Mutational analysis of a minibinder against a YCII-related domain-containing protein

The target was a YCII-related domain-containing protein, or possibly one domain of it: MKKFVVLYNAPQSAQSQMAESSPEAAQEGMKAWMEWASRAGNGIVDMGQPLGAGKEVSQSGTSDTTTSVGGYGILQAEDMDGALALLEGHPHLMMPGASIQVYETLDLPGM

The starting design was an 80-residue minibinder: MSRVERARIKAEALLKALESEPTPEVAELLKEVIIELGKPGGPFSLQAVERVAKEPDAKEHLRAFLKTFIEGLEKMEANE

Predicted complex (target, then binder):
Amino acid sequence: MKKFVVLYNAPQSAQSQMAESSPEAAQEGMKAWMEWASRAGNGIVDMGQPLGAGKEVSQSGTSDTTTSVGGYGILQAEDMDGALALLEGHPHLMMPGASIQVYETLDLPGM
Amino acid sequence: MSRVERARIKAEALLKALESEPTPEVAELLKEVIIELGKPGGPFSLQAVERVAKEPDAKEHLRAFLKTFIEGLEKMEANE
């Protein structure tokens, strides 16, 4: 099994979404995520957490990130196609403008 | 007893307790159950409890949230 980092991308921050949602919308969101977790099963290594505003550090200094990543998770599957299959019908994708970026983790070189 | 089955039993007890215990205390205990279970409601699950608990009708909203959470746990148990 290979591990994959997923980044939940959306035009609206996680904090903004929560502050603007009704209690009914929050409840439906939780339900949809639990239904997905049930389907994905052991393909989920880490459900992740919402992410706040990011900083970018470079040689020239520190600035706010320009990315709209609002959360992360870790999946496992035999290959990228398997990881992408786990994300079919994912609740995050119901949000207009949302996407999920998927990266395979690579083994560190032998010690 | 599975971790999901244990969480469902606790959530059902919290749904009952909501009728007699202070709503904020039930909300805090529910967050503990969610944390112990590994946050199956996704990255926003704890903030969702906070959100519904702040409503003017927090008791009614938390009751509905607990029923939905228990239904989700039942589905997870069925897939175990």

All structures and effects on binding described here were computed, not measured.

In trial 1, L73→F in binder helix 4 gave a predicted gain. Both side chains lay against target M34, and the aromatic ring may have covered the methionine more fully. Elsewhere, binder K39 gained contacts with target M47 and G48, and binder S45 with target M30, while binder P43 and T68 parted from target P50 and M30, respectively. This variant became the template.

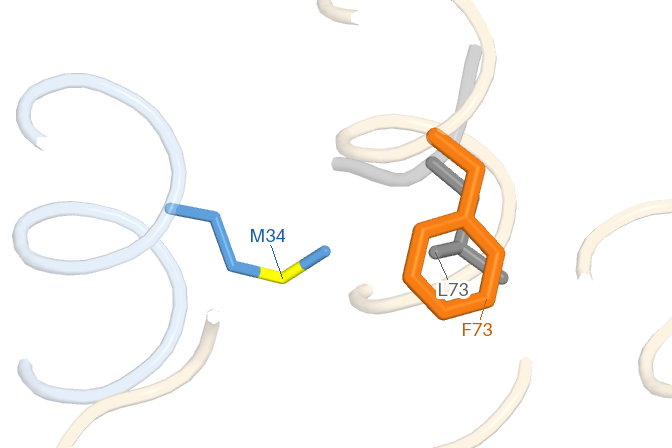
L73→F is shown beside target M34, with the old side chain gray, the new one orange and the target blue. These views use one predicted model apiece and draw its polar contacts as dashes; the text counts only contacts that most of the models share.

Trial 2, R51→Q in helix 3, produced a large predicted loss. The arginine had donated a hydrogen bond to the backbone of target S21, whereas the variant could not be placed reliably on the target. Glutamine is shorter and uncharged, and perhaps could not sustain that bond.

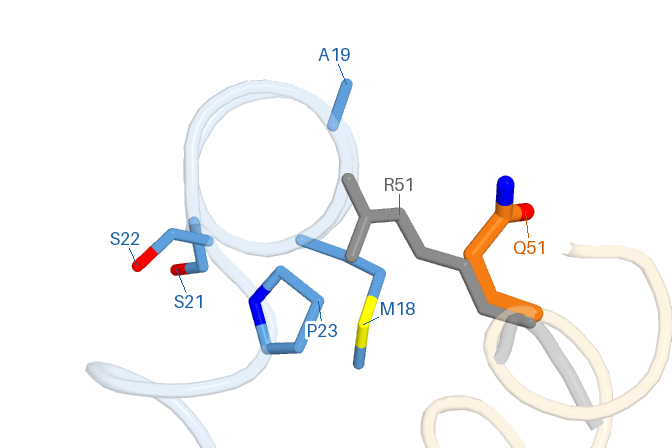
R51→Q is overlaid on the template pose near target M18, S21 and P23.

With F73→R in trial 3, the modelled interface deteriorated sharply. Phenylalanine had rested on target M34, and no dependable binding mode emerged with arginine. Taken with the earlier leucine, this suggested that the methionine needed a nonpolar partner and was poorly served by a charged one.

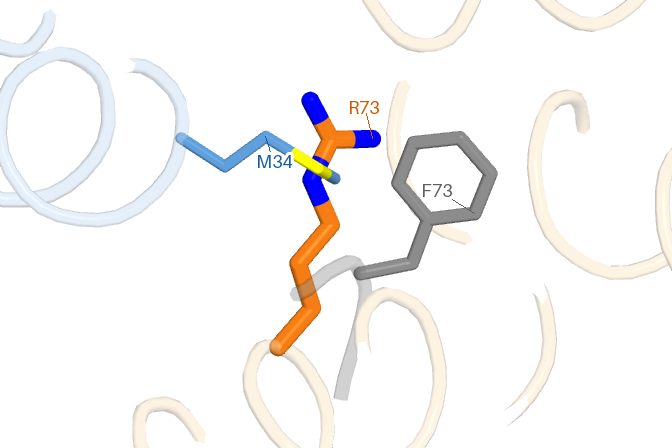
F73→R is overlaid on the template pose beside target M34.

The helix 3 mutation A48→F, in trial 4, was predicted to be strongly deleterious. Alanine had only grazed target M18 and A26, and the variant's position on the target was uncertain. The light contact probably did not mean that there was room for a ring.

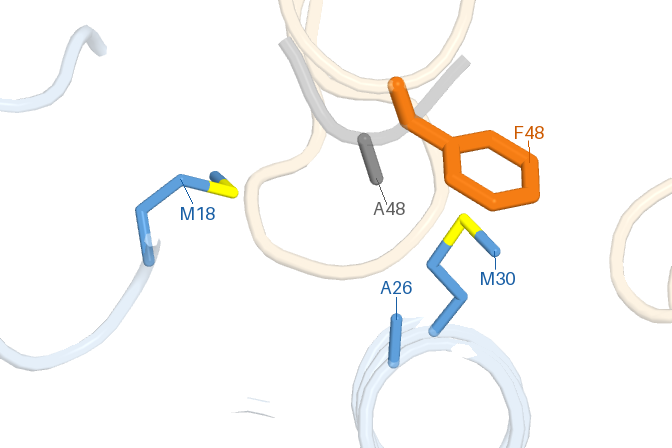
A48→F is overlaid on the template pose among target M18, A26 and M30.

Trial 5 introduced K39→G in the loop before helix 3 and gave a predicted loss. Glycine still formed a hydrogen bond with the backbone of target G48, but lacked the lysine's packing against target M47, which may explain the decline. Nearby contacts also rearranged: binder P43 exchanged target Q49 for P50, binder F44 exchanged target A14 for Q15, and the backbone of binder I35 bonded to target Q49.

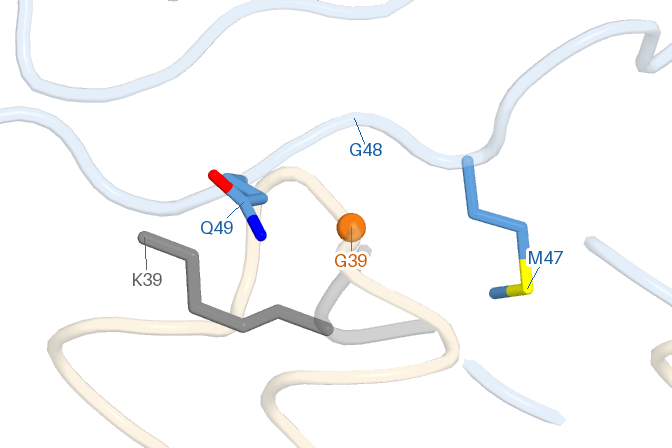
K39→G is shown near target M47, G48 and Q49, with the template overlaid on the new pose.

In trial 6, P40→L in the same loop caused a large predicted loss. A backbone-to-backbone hydrogen bond had joined the proline to target M34, and the leucine variant had no well-defined placement. Proline restricts backbone rotation, so it may have held the loop in a shape suited to the target.

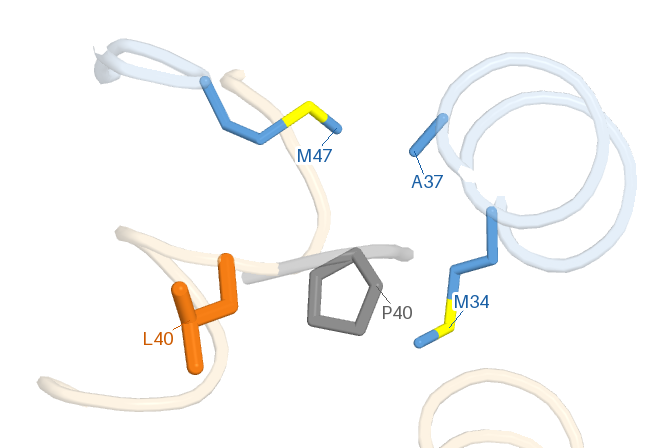
P40→L is shown with target M34, A37 and M47.

Trial 7, F65→S in helix 4, was predicted to be highly deleterious. The ring had spanned target A26, Q27 and M30, and without it no convincing complex was obtained. A small polar serine presumably left this stretch of target helix uncovered.

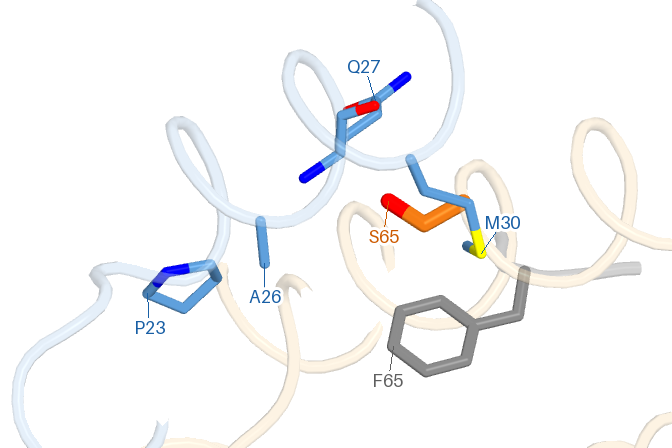
F65→S is shown with target P23, A26, Q27 and M30.

The loop mutation G41→Q in trial 8 made the modelled interface deteriorate severely. Glycine had sat close to target G29, M30, W33 and M34 while hardly touching them, and the variant found no reliable position. A side chain here may have crowded the target helix or strained the loop.

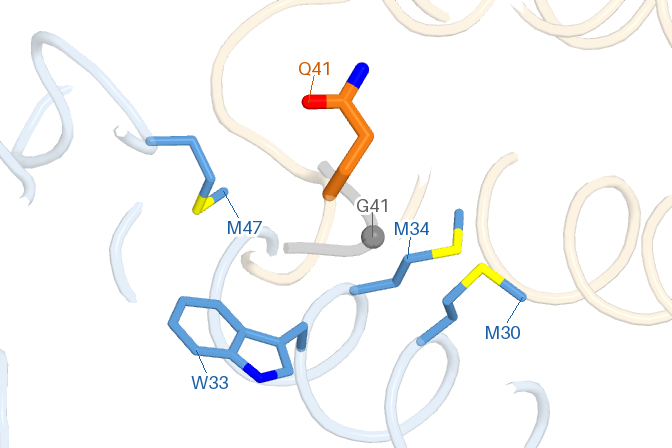
G41→Q is overlaid on the template pose near target M30, W33 and M34.

For H61→W in trial 9, the result was a large predicted loss. This helix 4 histidine had leaned on target P23, but the tryptophan variant's binding mode was unresolved. Although aromatic rings often pair well with proline, the indole may have been too large for this site.

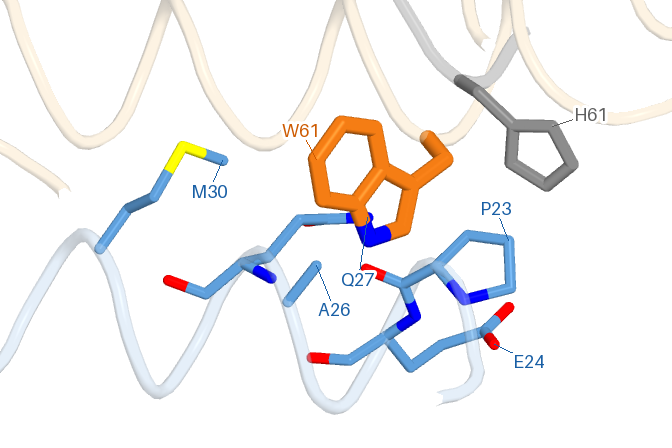
H61→W is overlaid on the template pose near target P23, E24 and Q27.

Trial 10, G41→V, was predicted to be strongly deleterious. The glycine's close approach to target M30, W33 and M34 again gave way to an uncertain placement. Because polar and nonpolar replacements fared alike, the position probably depended on glycine's small size or backbone freedom.

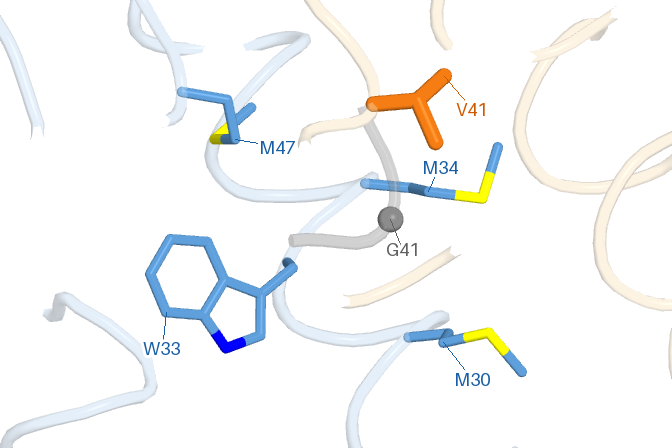
G41→V is overlaid on the template pose near target M30, W33 and M34.

In trial 11, T68→Y in helix 4 led to a large predicted loss. Threonine and tyrosine both lay against target K31, so the contacts did not explain the result.

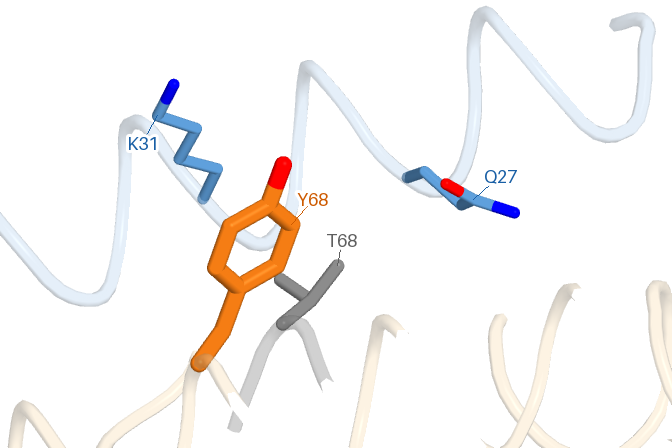
T68→Y is shown with target Q27 and K31.

With F65→P in trial 12, the modelled interface deteriorated greatly. The ring that had covered target A26, Q27 and M30 was removed, and the binder could not be positioned with confidence. As with serine, lost packing was a likely cause, and proline may also have distorted helix 4.

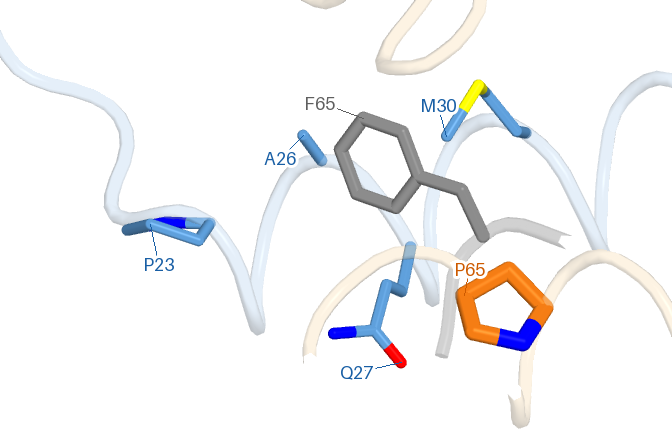
F65→P is overlaid on the template pose beside target A26, Q27 and M30.

Trial 13 made the helix 4 mutation F69→L, at a large predicted loss. Phenylalanine had bridged target M30 and M34, whereas leucine reached only M30. Binder K39 also lost its hydrogen bond to target G48, and binder S45 and Q47 separated from target M30 and P50, respectively. Hydrophobicity alone appeared insufficient without the reach of the ring.

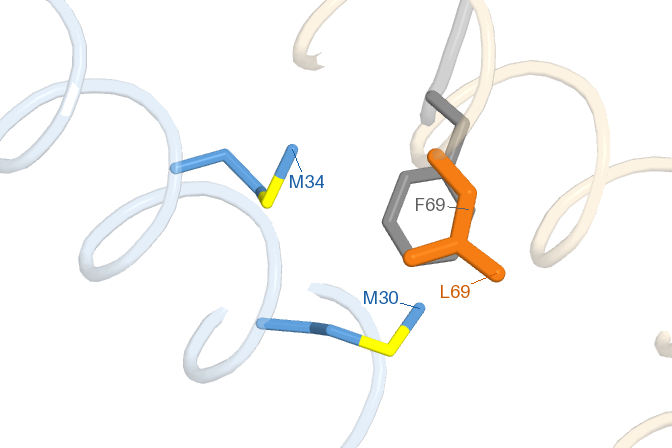
F69→L is shown with target M30 and M34.

G72→A, in trial 14, was predicted to be severely deleterious. This helix 4 glycine had scarcely met target M34, while alanine packed against it. Binder R51 gained a hydrogen bond to the backbone of target A19, but binder K39 lost target M47 and G48, and binder F44 lost target A14. The added methyl group may have acted as a wedge that shifted the binder.

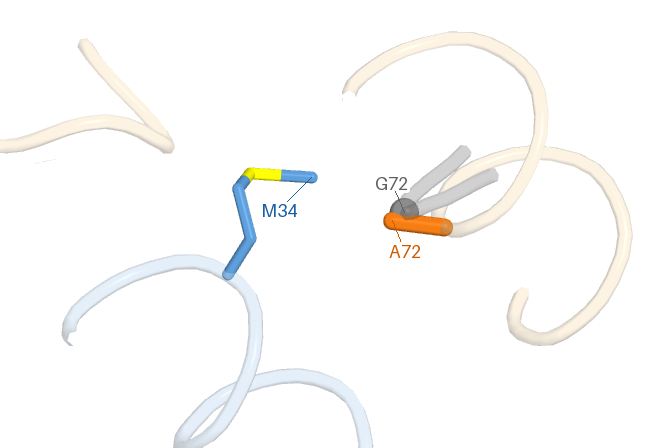
G72→A is shown beside target M34, with the template overlaid on the new pose.

In trial 15, P43→F brought a large predicted loss. The loop proline had nestled against target W33 and Q49, and no trustworthy arrangement was found for the variant. Phenylalanine may have been too bulky, or the turn into helix 3 may have relied on proline's rigidity.

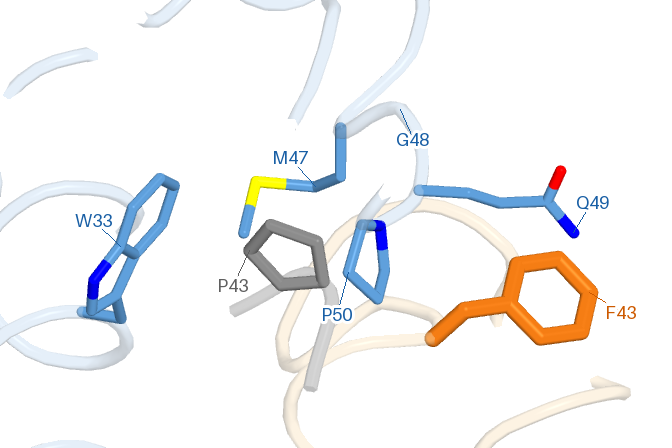
P43→F is shown with target W33, Q49 and P50.

Trial 16, Q47→W in helix 3, was predicted to be beneficial. Glutamine had touched target M18 and P50; in this model tryptophan packed against M18 alone, and binder T68 gained contact with target Q27. The broad indole plausibly offered the methionine a better nonpolar surface than the amide had. W47 joined F73 in the template.

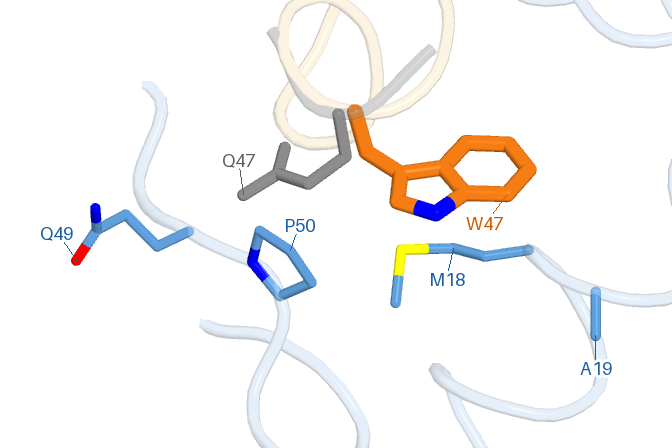
Q47→W is shown with target M18, A19, Q49 and P50.

With F65→Y in trial 17, the modelled interface improved. Tyrosine kept the ring's contacts with target Q27 and M30, and added both packing against target P23 and a hydrogen bond to its backbone. Binder A48 also came to rest on target M30. The hydroxyl probably supplied a polar anchor while preserving the aromatic surface that serine and proline had lacked. Y65 was carried into the template.

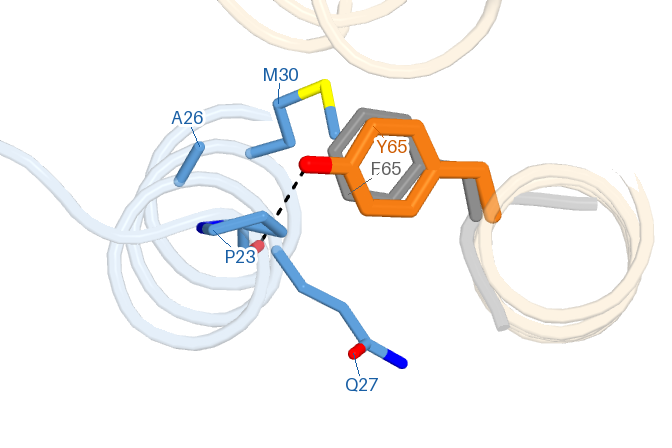
F65→Y is shown with target P23, A26, Q27 and M30.

Trial 18, W47→E, resulted in a large predicted loss. In the current template the tryptophan lay against both target M18 and P50, whereas the glutamate variant had no clear binding mode. The order of tryptophan, then glutamine, then glutamate suggested a nonpolar patch that disfavored negative charge.

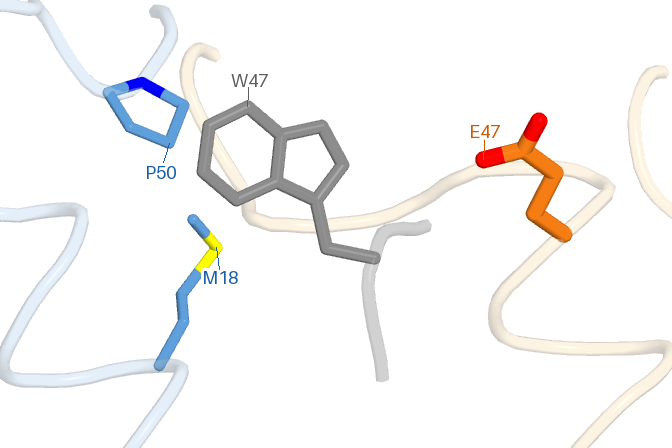
W47→E is overlaid on the template pose beside target M18 and P50.

In trial 19, P40→F was predicted to be strongly deleterious. The backbone hydrogen bond to target M34 disappeared, and the ring merely brushed target M34 and M47. Binder K39 lost target M47 and G48, and binder F44 lost target P50. New hydrogen bonds from binder A64 and N79 to target Q27 and S38, respectively, evidently did not compensate. As with leucine, the loop may have needed proline to keep its shape.

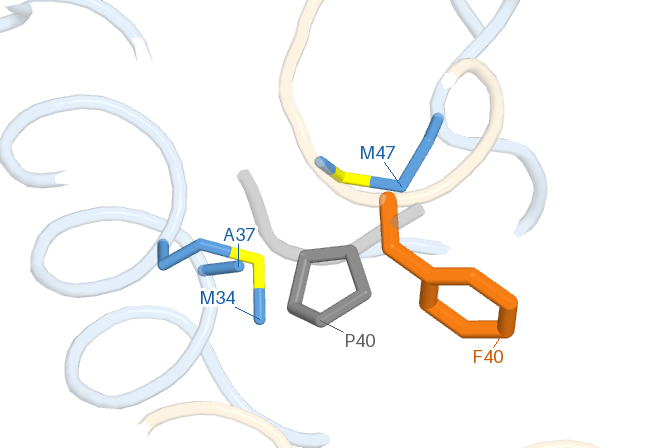
P40→F is shown with target M34, A37 and M47.

The best design was that of trial 17, which combined L73→F, Q47→W and F65→Y for a large predicted gain over the start and had a confidently modelled interface. Its sequence was: MSRVERARIKAEALLKALESEPTPEVAELLKEVIIELGKPGGPFSLWAVERVAKEPDAKEHLRAYLKTFIEGFEKMEANE

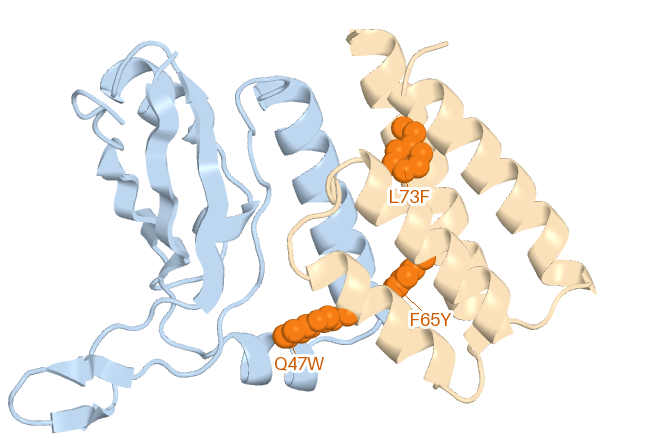
The final complex is shown with the target pale blue, the binder pale orange and the side chains that differ from the start as orange spheres.

Overall, the predictions favored aromatic binder side chains over the target's methionines: F44 and W47 on target M18 and P50, Y65 and F69 on target M30, and F69 and F73 on target M34. Around this nonpolar core they favored hydrogen bonds to the target backbone, from binder R51 to target M18 and S21, binder Y65 to target P23, and binder K39 to target G48. On the binder, they also favored keeping proline at 40 and 43, glycine at 41 and 72, alanine at 48, histidine at 61 and threonine at 68. They disfavored added bulk at those positions, arginine at 73 or glutamate at 47 facing the methionines, shorter side chains at 39 and 51, and removal of the rings at 65 and 69.